The starting design is a nanobody directed at a phosphate ABC transporter substrate-binding protein from Desulfobacteraceae. The structures and all effects on binding described here are computed, and none has been measured.

The target sequence is: MANTTVSASDLVVIVHPDNPMTRISQKDVSDMFLGRQRTFPTGDPALVLEANRNSSIRETFFLRLNGMTLKRLNAYWARLQFSGNVQPPPEMENSQAVLAAVRRHQNAIGYIDAGILDDTVKSVLRLKE

The starting nanobody, numbered sequentially along its chain, is: QVQLVESGGGLVQAGGSLRLSCAASGSIFSIYGTGWYRQAPGKQRELVATINRNGGTYYADSVKGRFTISRDNAKNTVYLQMNSLKPEDTAVYYCRHSGYRGSTYVPYWGQGTQVTVSS

A model of the two together, with the target as the first chain:
């Protein structure tokens, strides 16, 4: 039995397979998931799908993406929601739910455990451990 | 480079079965998705079945319940068991592996194997 949690803990950002984008920068992903940008870099509207609020995958994602802890992320959203103009992205139950939603919606973007990645969606960024 | 070698195609009567194999060789690290596609004459290539690193599977509606994708990690081989074959299953079947090479997500395709289902 290998220590597969190290290998299996890669995260991937996924989009619909018909989305023409093949890569996205960590900066653009960060801006989209923090509500600073409501579109893909191409200008097309995006449906941003967040992981479950207190999940380890969400914590790992933001730490790898931009160094934010869950504590700082929650404080960030509390401040923005208090101001009344920005809502956090809708959260999904788990990686499988994210994958299913991205498969169904051409404008969706989300992140998942790399272990469930398949050809029904397209990976545009890998966040390695 | 990853090299994919497909086998198991052929001519079969309707209702029959075939098992396709896709053996991978070369640098196969960072592979995340494996799938079977098919292309009938005059049609676009379509996804048939996929299997992910965790063993989760997905099937096109047209083959659900008749086809089974599986993997033997020890042999670096992916299989497509095709049962209850119909003439409309006639196509060239392609194996695809997808994974990262550095920061780039790269597909690798096999050469294709012909499956012909006679009525």
């Amino acid at each position: 039995m290998a220590n597969t949690t190290v290998s299996a803990s890669d995260l991937v950002v996924i989009v619909h397979p018909d989305n023409p984008m093949t890569r996205i920068s960590q900066k653009d992903v960060s801006d989209m998931f923090l509500g600073r940008q409501r579109t893909f870099p191409t200008g097309d509207p995006a449906l941003v799908l967040e992981a479950n609020r207190n999940s380890s995958i969400r914590e790992t994602f933001f730490l790898r993406l931009n160094g934010m802890t869950l504590k700082r992320l929650n404080a960030y959203w509390a401040r923005l929601q208090f101001s009344g103009n920005v809502q956090p992205p809708p959260e999904m139950e788990n990686s499988q739910a994210v994958l299913a939603a991205v498969r169904r919606h051409q404008n969706a973007i989300g992140y998942i455990d790399a272990g469930i990645l398949d050809d029904t969606v397209k990976s545009v960024l890998r966040l390695k451990e | 480079q990853v090299q994919l070698v497909e086998s198991g195609g052929g001519l079969v009567q309707a209702g029959g079965s075939l098992r396709l194999s896709c053996a991978a060789s070369g640098s196969i690290f960072s592979i995340y998705g494996t799938g079977w596609y098919r292309q009938a004459p005059g049609k676009q290539r379509e996804l048939v079945a996929t299997i992910n690193r965790n063993g989760g599977t997905y099937y096109a509606d047209s083959v659900k319940g008749r086809f089974t994708i599986s993997r033997d990690n020890a042999k670096n081989t992916v299989y497509l068991q095709m049962n209850s074959l119909k003439p409309e299953d006639t196509a060239v079947y392609y194996c695809r592996h997808s994974g990262y090479r550095g920061s780039t997500y790269v597909p690798y395709w096999g050469q294709g194997t012909q499956v012909t289902v006679s009525s």

The nanobody sits mainly against the target's C-terminal stretch, where a short helix (A114 to I116) leads through a loop (L117 to T120) into a strand (S123 to R126). CDR2 lies along the helix, while the aromatic side chains of CDR1 and CDR3 cover L117 and the strand. The target's D119 points toward the binder's Y37, T50, R96 and S98. Each mutant is compared with the incumbent, the best design up to that point, and a substitution is carried forward only when its mutant takes that place.

The first mutant, Y32F in CDR1, ranks worse than the starting design. The binder's Y32 packs against the target's A114, L117 and R126 and hydrogen-bonds to D10 and R126. Phenylalanine keeps the ring but lacks the hydroxyl, and the mutant cannot be placed with confidence, which suggests that the polar tip helps to locate the ring.

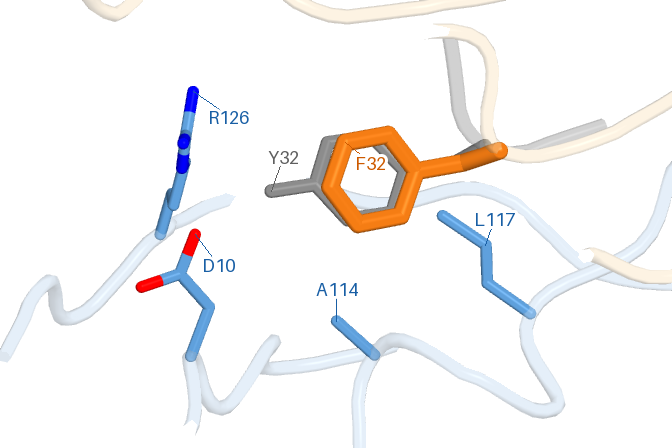
Y32F is shown with target residues D10, A114, L117 and R126, with the old side chain in gray, the new one in orange and the target's residues in blue. The close-ups each come from a single predicted structure, whose polar contacts are dashed; the text counts only contacts that most of the models share.

Combining G33K in CDR1 with N54D in CDR2 gives a large predicted loss. The binder's G33 only grazes the target's L117, while N54 rests on the target's G115 and shares a backbone hydrogen bond with it. No reliable pose emerges. Lysine may be too long for the space, or aspartate unwelcome beside the helix, but this mutant cannot separate the two.

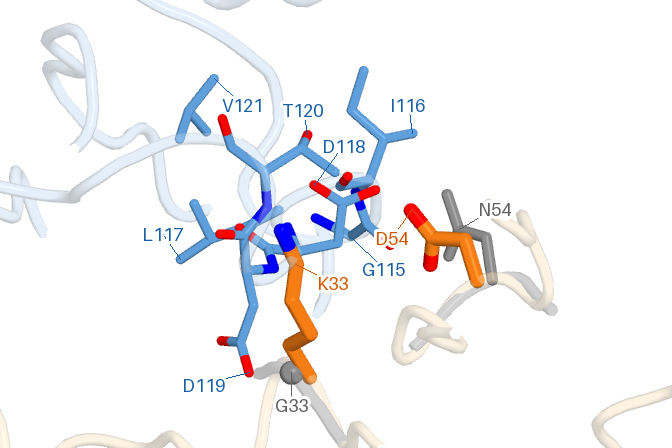
G33K and N54D are laid onto the earlier pose, beside target residues G115 to V121.

R96I, at the base of CDR3, is strongly disfavored by the calculation. The arginine packs against the target's D119 and forms a salt bridge with it. Isoleucine offers neither the reach nor the charge, and the binding mode becomes uncertain, probably because a partly enclosed carboxylate is left without its counter-ion.

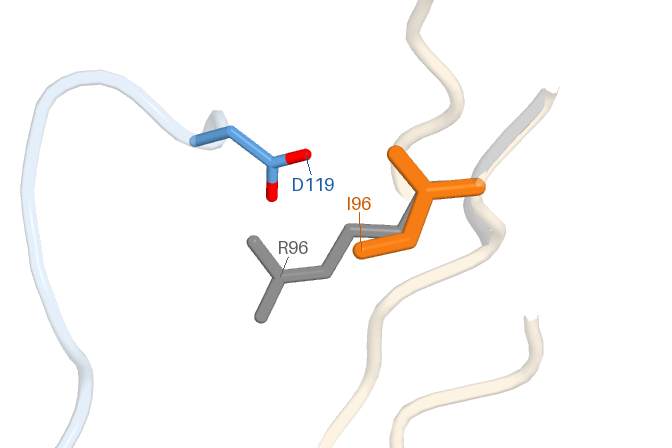
R96I is laid onto the earlier pose, beside the target's D119.

With S103R in CDR3, the ranking is essentially unchanged, and the starting design remains the incumbent. The serine scarcely reaches the target's R23. The arginine gains a backbone hydrogen bond to that residue but brings two positive charges together, and the binder's T50 loses its packing on D119. These effects may cancel, or this peripheral side chain may matter little.

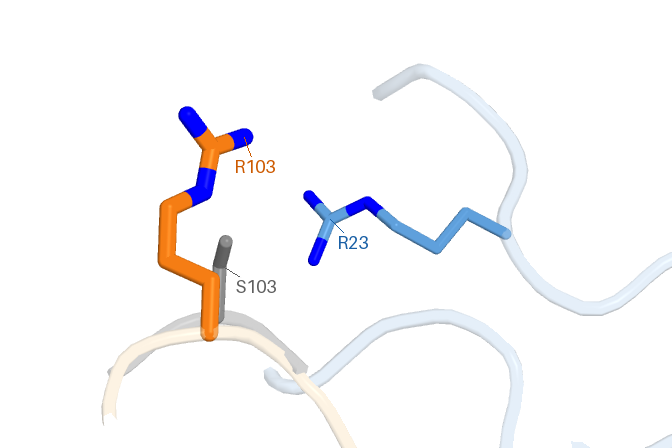
The binder's S103R is shown with the target's R23.

A large predicted loss follows Y105I, also in CDR3. The tyrosine lies across the target's L117 and S123, and with isoleucine the model finds no dependable placement. Hydrophobicity alone seems insufficient here, as a short, branched side chain cannot cover the same surface as a flat ring.

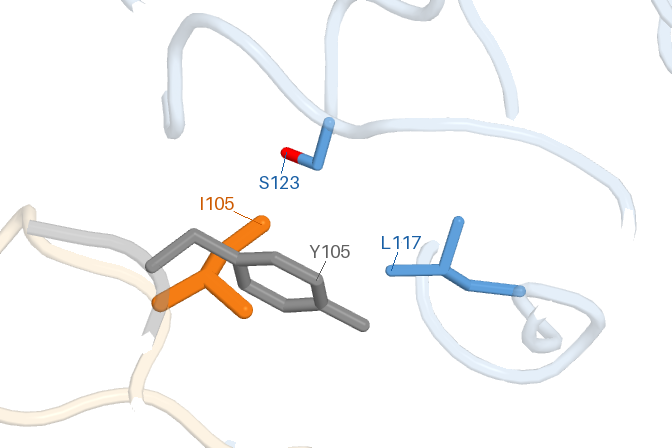
Y105I is shown with target residues L117 and S123.

T34Q in CDR1 is favored by the calculation and becomes the incumbent. The threonine has no consistent contact with the target, and the longer glutamine only brushes D119. Nearby, the binder's T50 shifts its packing from D119 to D118, and Y37 loses its hydrogen bond to D119. These contacts do not readily explain the gain.

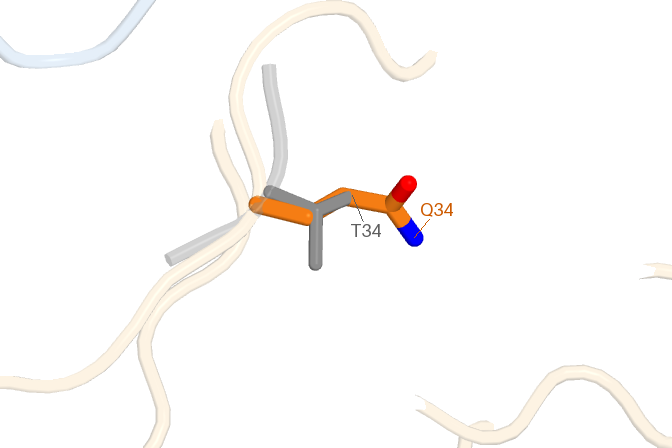
T34Q is shown, with no target residue close enough to be drawn.

On this new background, Y32S ranks far worse. In the incumbent, the binder's Y32 packs on the target's A114 and L117, although its earlier hydrogen bonds are not seen. Serine retains a hydroxyl but gives up the ring, and the pose becomes unreliable. Taken with Y32F, this suggests that the position needs both the bulk of tyrosine and its polar tip.

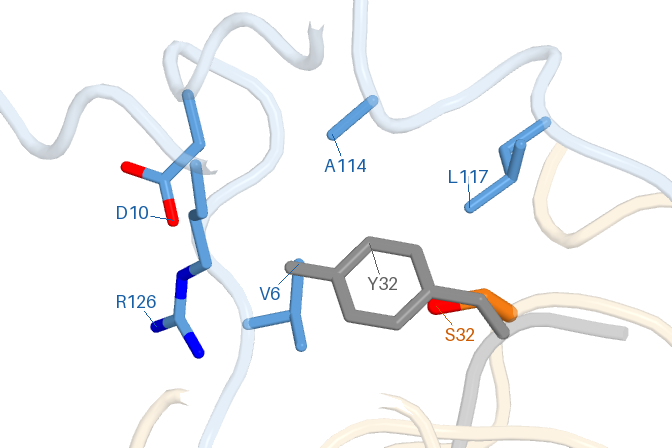
Y32S is shown with target residues V6, D10, A114, L117 and R126.

The calculation strongly disfavors the pair Y32E and Y100E. The binder's Y32 covers the target's A114 and L117, and Y100 in CDR3 packs on R126 while hydrogen-bonding to S123. Glutamates might in principle pair with R126, yet no convincing complex is obtained. Losing aromatic packing and adding negative charge near the target's D10 are plausible causes, though neither substitution can be blamed individually.

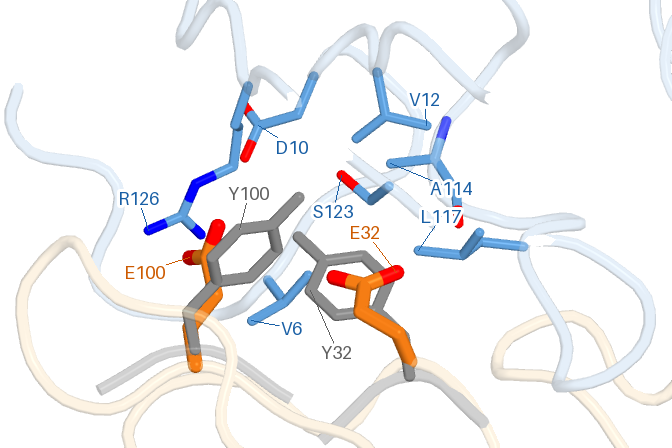
Y32E and Y100E are laid onto the earlier pose, among target residues V6, D10, V12, A114, L117, S123 and R126.

N52V in CDR2 brings a large predicted loss. The asparagine packs on the target's I116 and hydrogen-bonds to its backbone. The valine side chain cannot make such a bond, and the mutant has no well-defined pose. The exposed backbone at the end of the helix appears to need a polar partner.

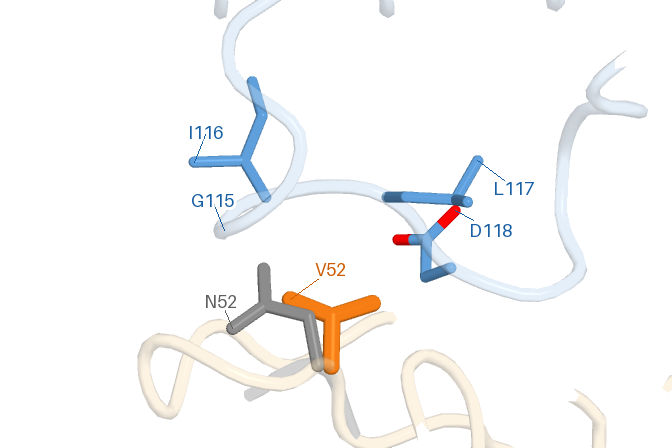
N52V is laid onto the earlier pose, beside target residues G115 to D118.

Introduced together in CDR3, S98I and G102Y rank worse than the incumbent. The binder's S98 hydrogen-bonds to the target's D119, and the backbone of G102 bonds to R126. The mutant adopts a different pose, in which I98 lightly touches the target's G43 and D44 and Y102 has no persistent contact. Either the missing hydroxyl or the replacement of a loop glycine could account for the move.

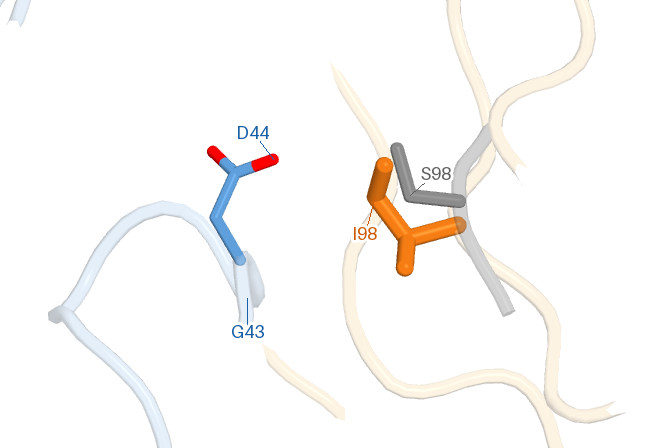
S98I is shown near target residues G43 and D44, with the old binder laid onto the new pose.

Y100F ranks far worse, conservative though the substitution is. Phenylalanine could still pack on the target's R126, but it cannot reproduce the tyrosine's hydrogen bond to S123, and confidence in the pose is lost. The hydroxyl is the only difference, so it probably anchors this part of CDR3 to the strand.

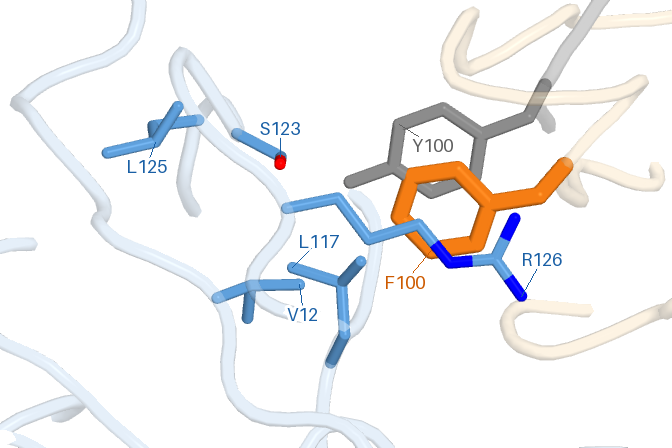
Y100F is shown with target residues V12, L117, S123, L125 and R126.

For S103G, the result is a large predicted loss. The binder's S103 has no steady contact in this incumbent, so contacts do not explain why the mutant lacks a reliable pose. Since arginine is tolerated here, one possibility is that a second glycine directly after G102 makes CDR3 too flexible.

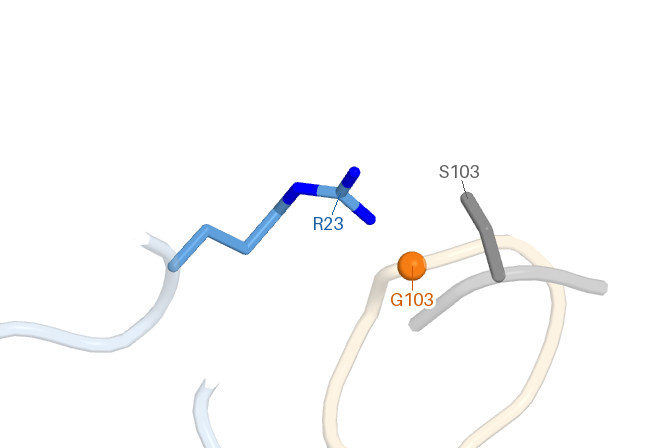
The binder's S103G is laid onto the earlier pose, near the target's R23.

Tested alone, N54D is strongly disfavored by the calculation. The aspartate preserves both the packing and the backbone hydrogen bond with the target's G115, but it places a negative charge close to the target's D113. Because the shape hardly changes, repulsion is the likely cause. This substitution could also account for the earlier loss with G33K, leaving the lysine's own effect unknown.

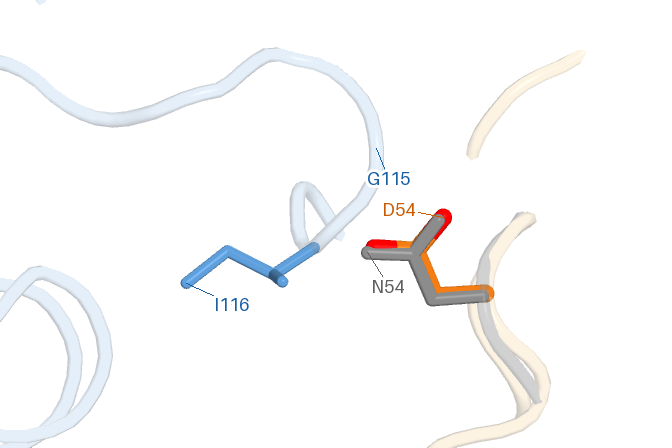
N54D is shown with target residues G115 and I116.

N52S yields a large predicted gain and joins T34Q in the incumbent. Serine still packs on the target's I116, but it hydrogen-bonds to the backbone of G115 where asparagine bonded to that of I116. Elsewhere, the binder's Y37 recovers its hydrogen bond to D119, and the framework residue L47 now packs on D119 and T120. A shorter polar side chain seems to let the binder settle closer to the target loop while supplying the bond that valine cannot.

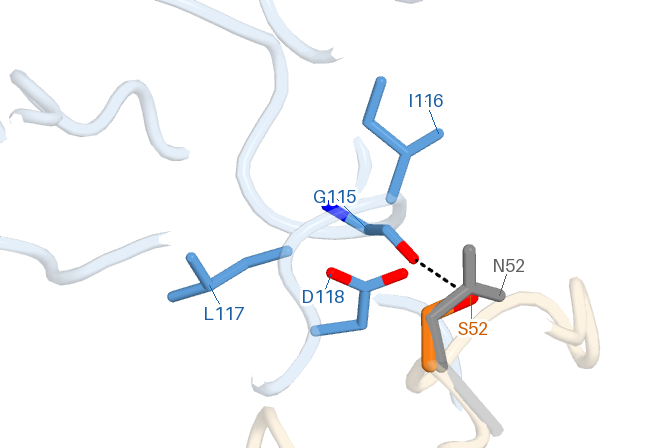
N52S is shown with target residues G115 to D118.

At the same position, S52Y ranks far worse. The serine fits against the target's I116 and reaches the G115 backbone, whereas the tyrosine mutant cannot be positioned reliably. Its hydroxyl sits at the far end of a large ring, presumably too bulky for this space. The substitutions here together point to a side chain that is both small and polar.

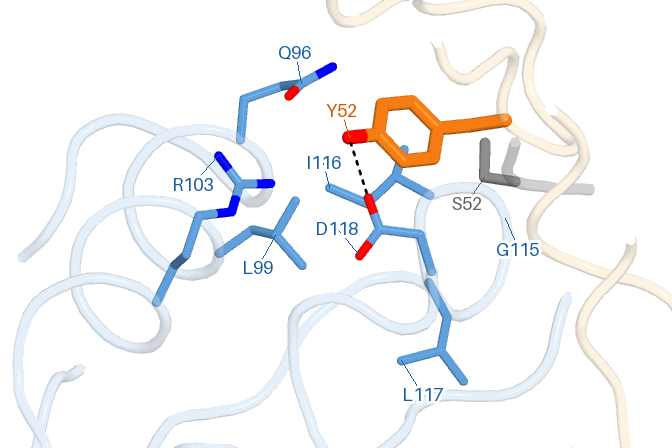
S52Y is shown with target residues Q96, L99, R103 and G115 to D118.

Y105D is a large predicted loss. It removes the ring that packs on the target's L117 and S123, and no trustworthy pose remains. A carboxylate is a poor neighbor for leucine, but uncharged isoleucine also ranks far worse, so the common cause is more likely the missing aromatic surface.

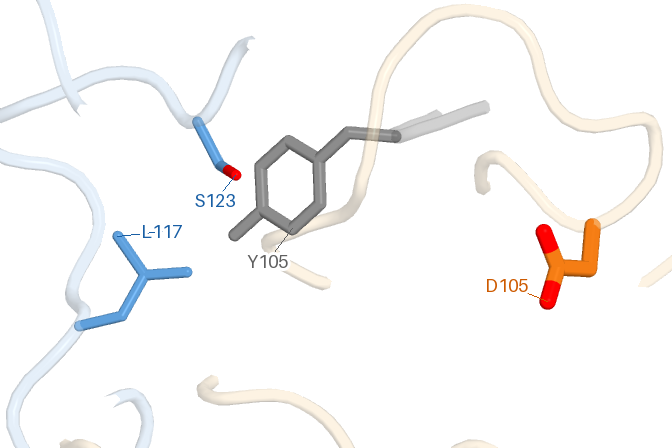
Y105D is laid onto the earlier pose, beside target residues L117 and S123.

The combination of G33T and S103D ranks better, and both substitutions pass into the incumbent. The binder's G33 only skims the target's L117, D118 and D119, whereas T33 packs on the first two and hydrogen-bonds to the third. The binder's S103, which by now hydrogen-bonds to the target's R23, gives way to an aspartate with no stable contact. The new contacts make threonine the more plausible source of the gain, but neither substitution is tested alone.

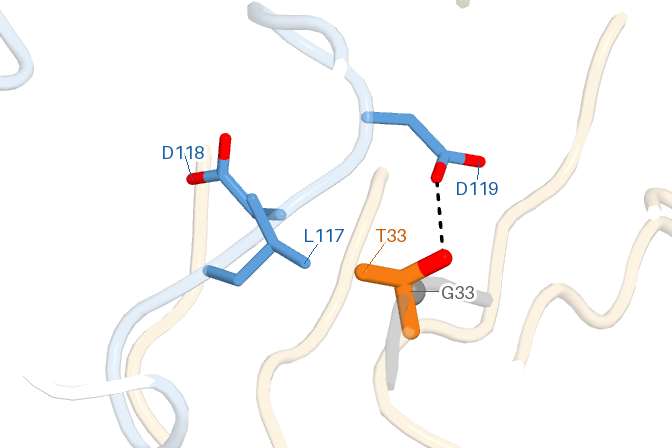
G33T is shown with target residues L117, D118 and D119.

Q34Y is strongly disfavored by the calculation. The glutamine makes only glancing contact with the target's D119, and the tyrosine makes no lasting contact at all. The pose shifts, with the binder's Y37 losing its packing on D119 and L47 its packing on D119 and T120. The ring may crowd neighboring binder residues and so disturb the surface that receives the target loop.

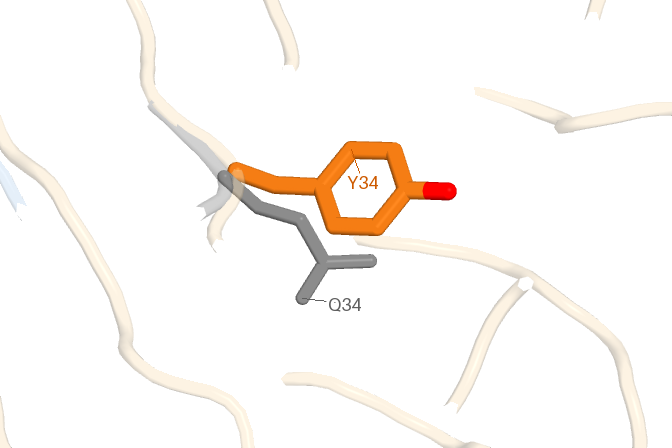
Q34Y is shown with the old binder laid onto the new pose and no target residue close enough to be drawn.

The best design overall carries G33T, T34Q, N52S and S103D. It ranks far better than the starting design, and its interface is predicted with confidence.

Its sequence is: QVQLVESGGGLVQAGGSLRLSCAASGSIFSIYTQGWYRQAPGKQRELVATISRNGGTYYADSVKGRFTISRDNAKNTVYLQMNSLKPEDTAVYYCRHSGYRGDTYVPYWGQGTQVTVSS

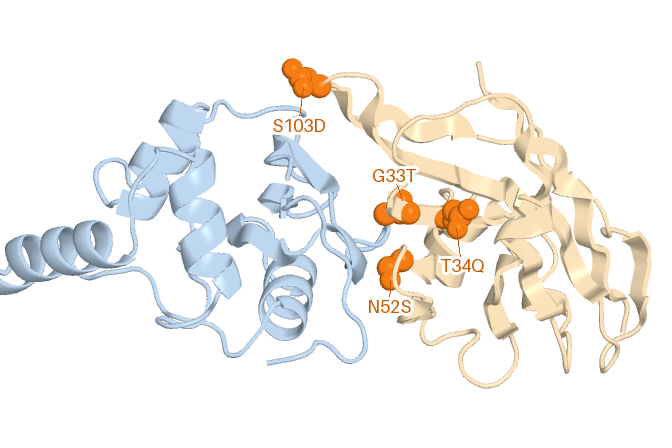
The final complex is shown with the target in pale blue, the binder in pale orange and the side chains that differ from the start as orange spheres.

For this target, the predictions favor a binder that surrounds D119 with polar partners: a positive charge from R96 and hydrogen bonds from Y37 and T33, with L47 and T50 lying against the same loop. They also favor tyrosines at binder positions 32, 100 and 105, covering the target's A114, L117, S123 and R126, and at 32 and 100 the hydroxyl appears to matter as well as the ring. Against the target's helix, the preference is for a small hydrogen-bonding side chain at binder position 52 and a neutral residue such as asparagine at 54. Glutamine is the best residue tried at 34, and 103 appears to accept polar side chains of either charge. The calculations argue against bulky rings at 34 or 52, valine at 52, glycine at 103, negative charge near the target's D113, and removal of the salt bridge to D119.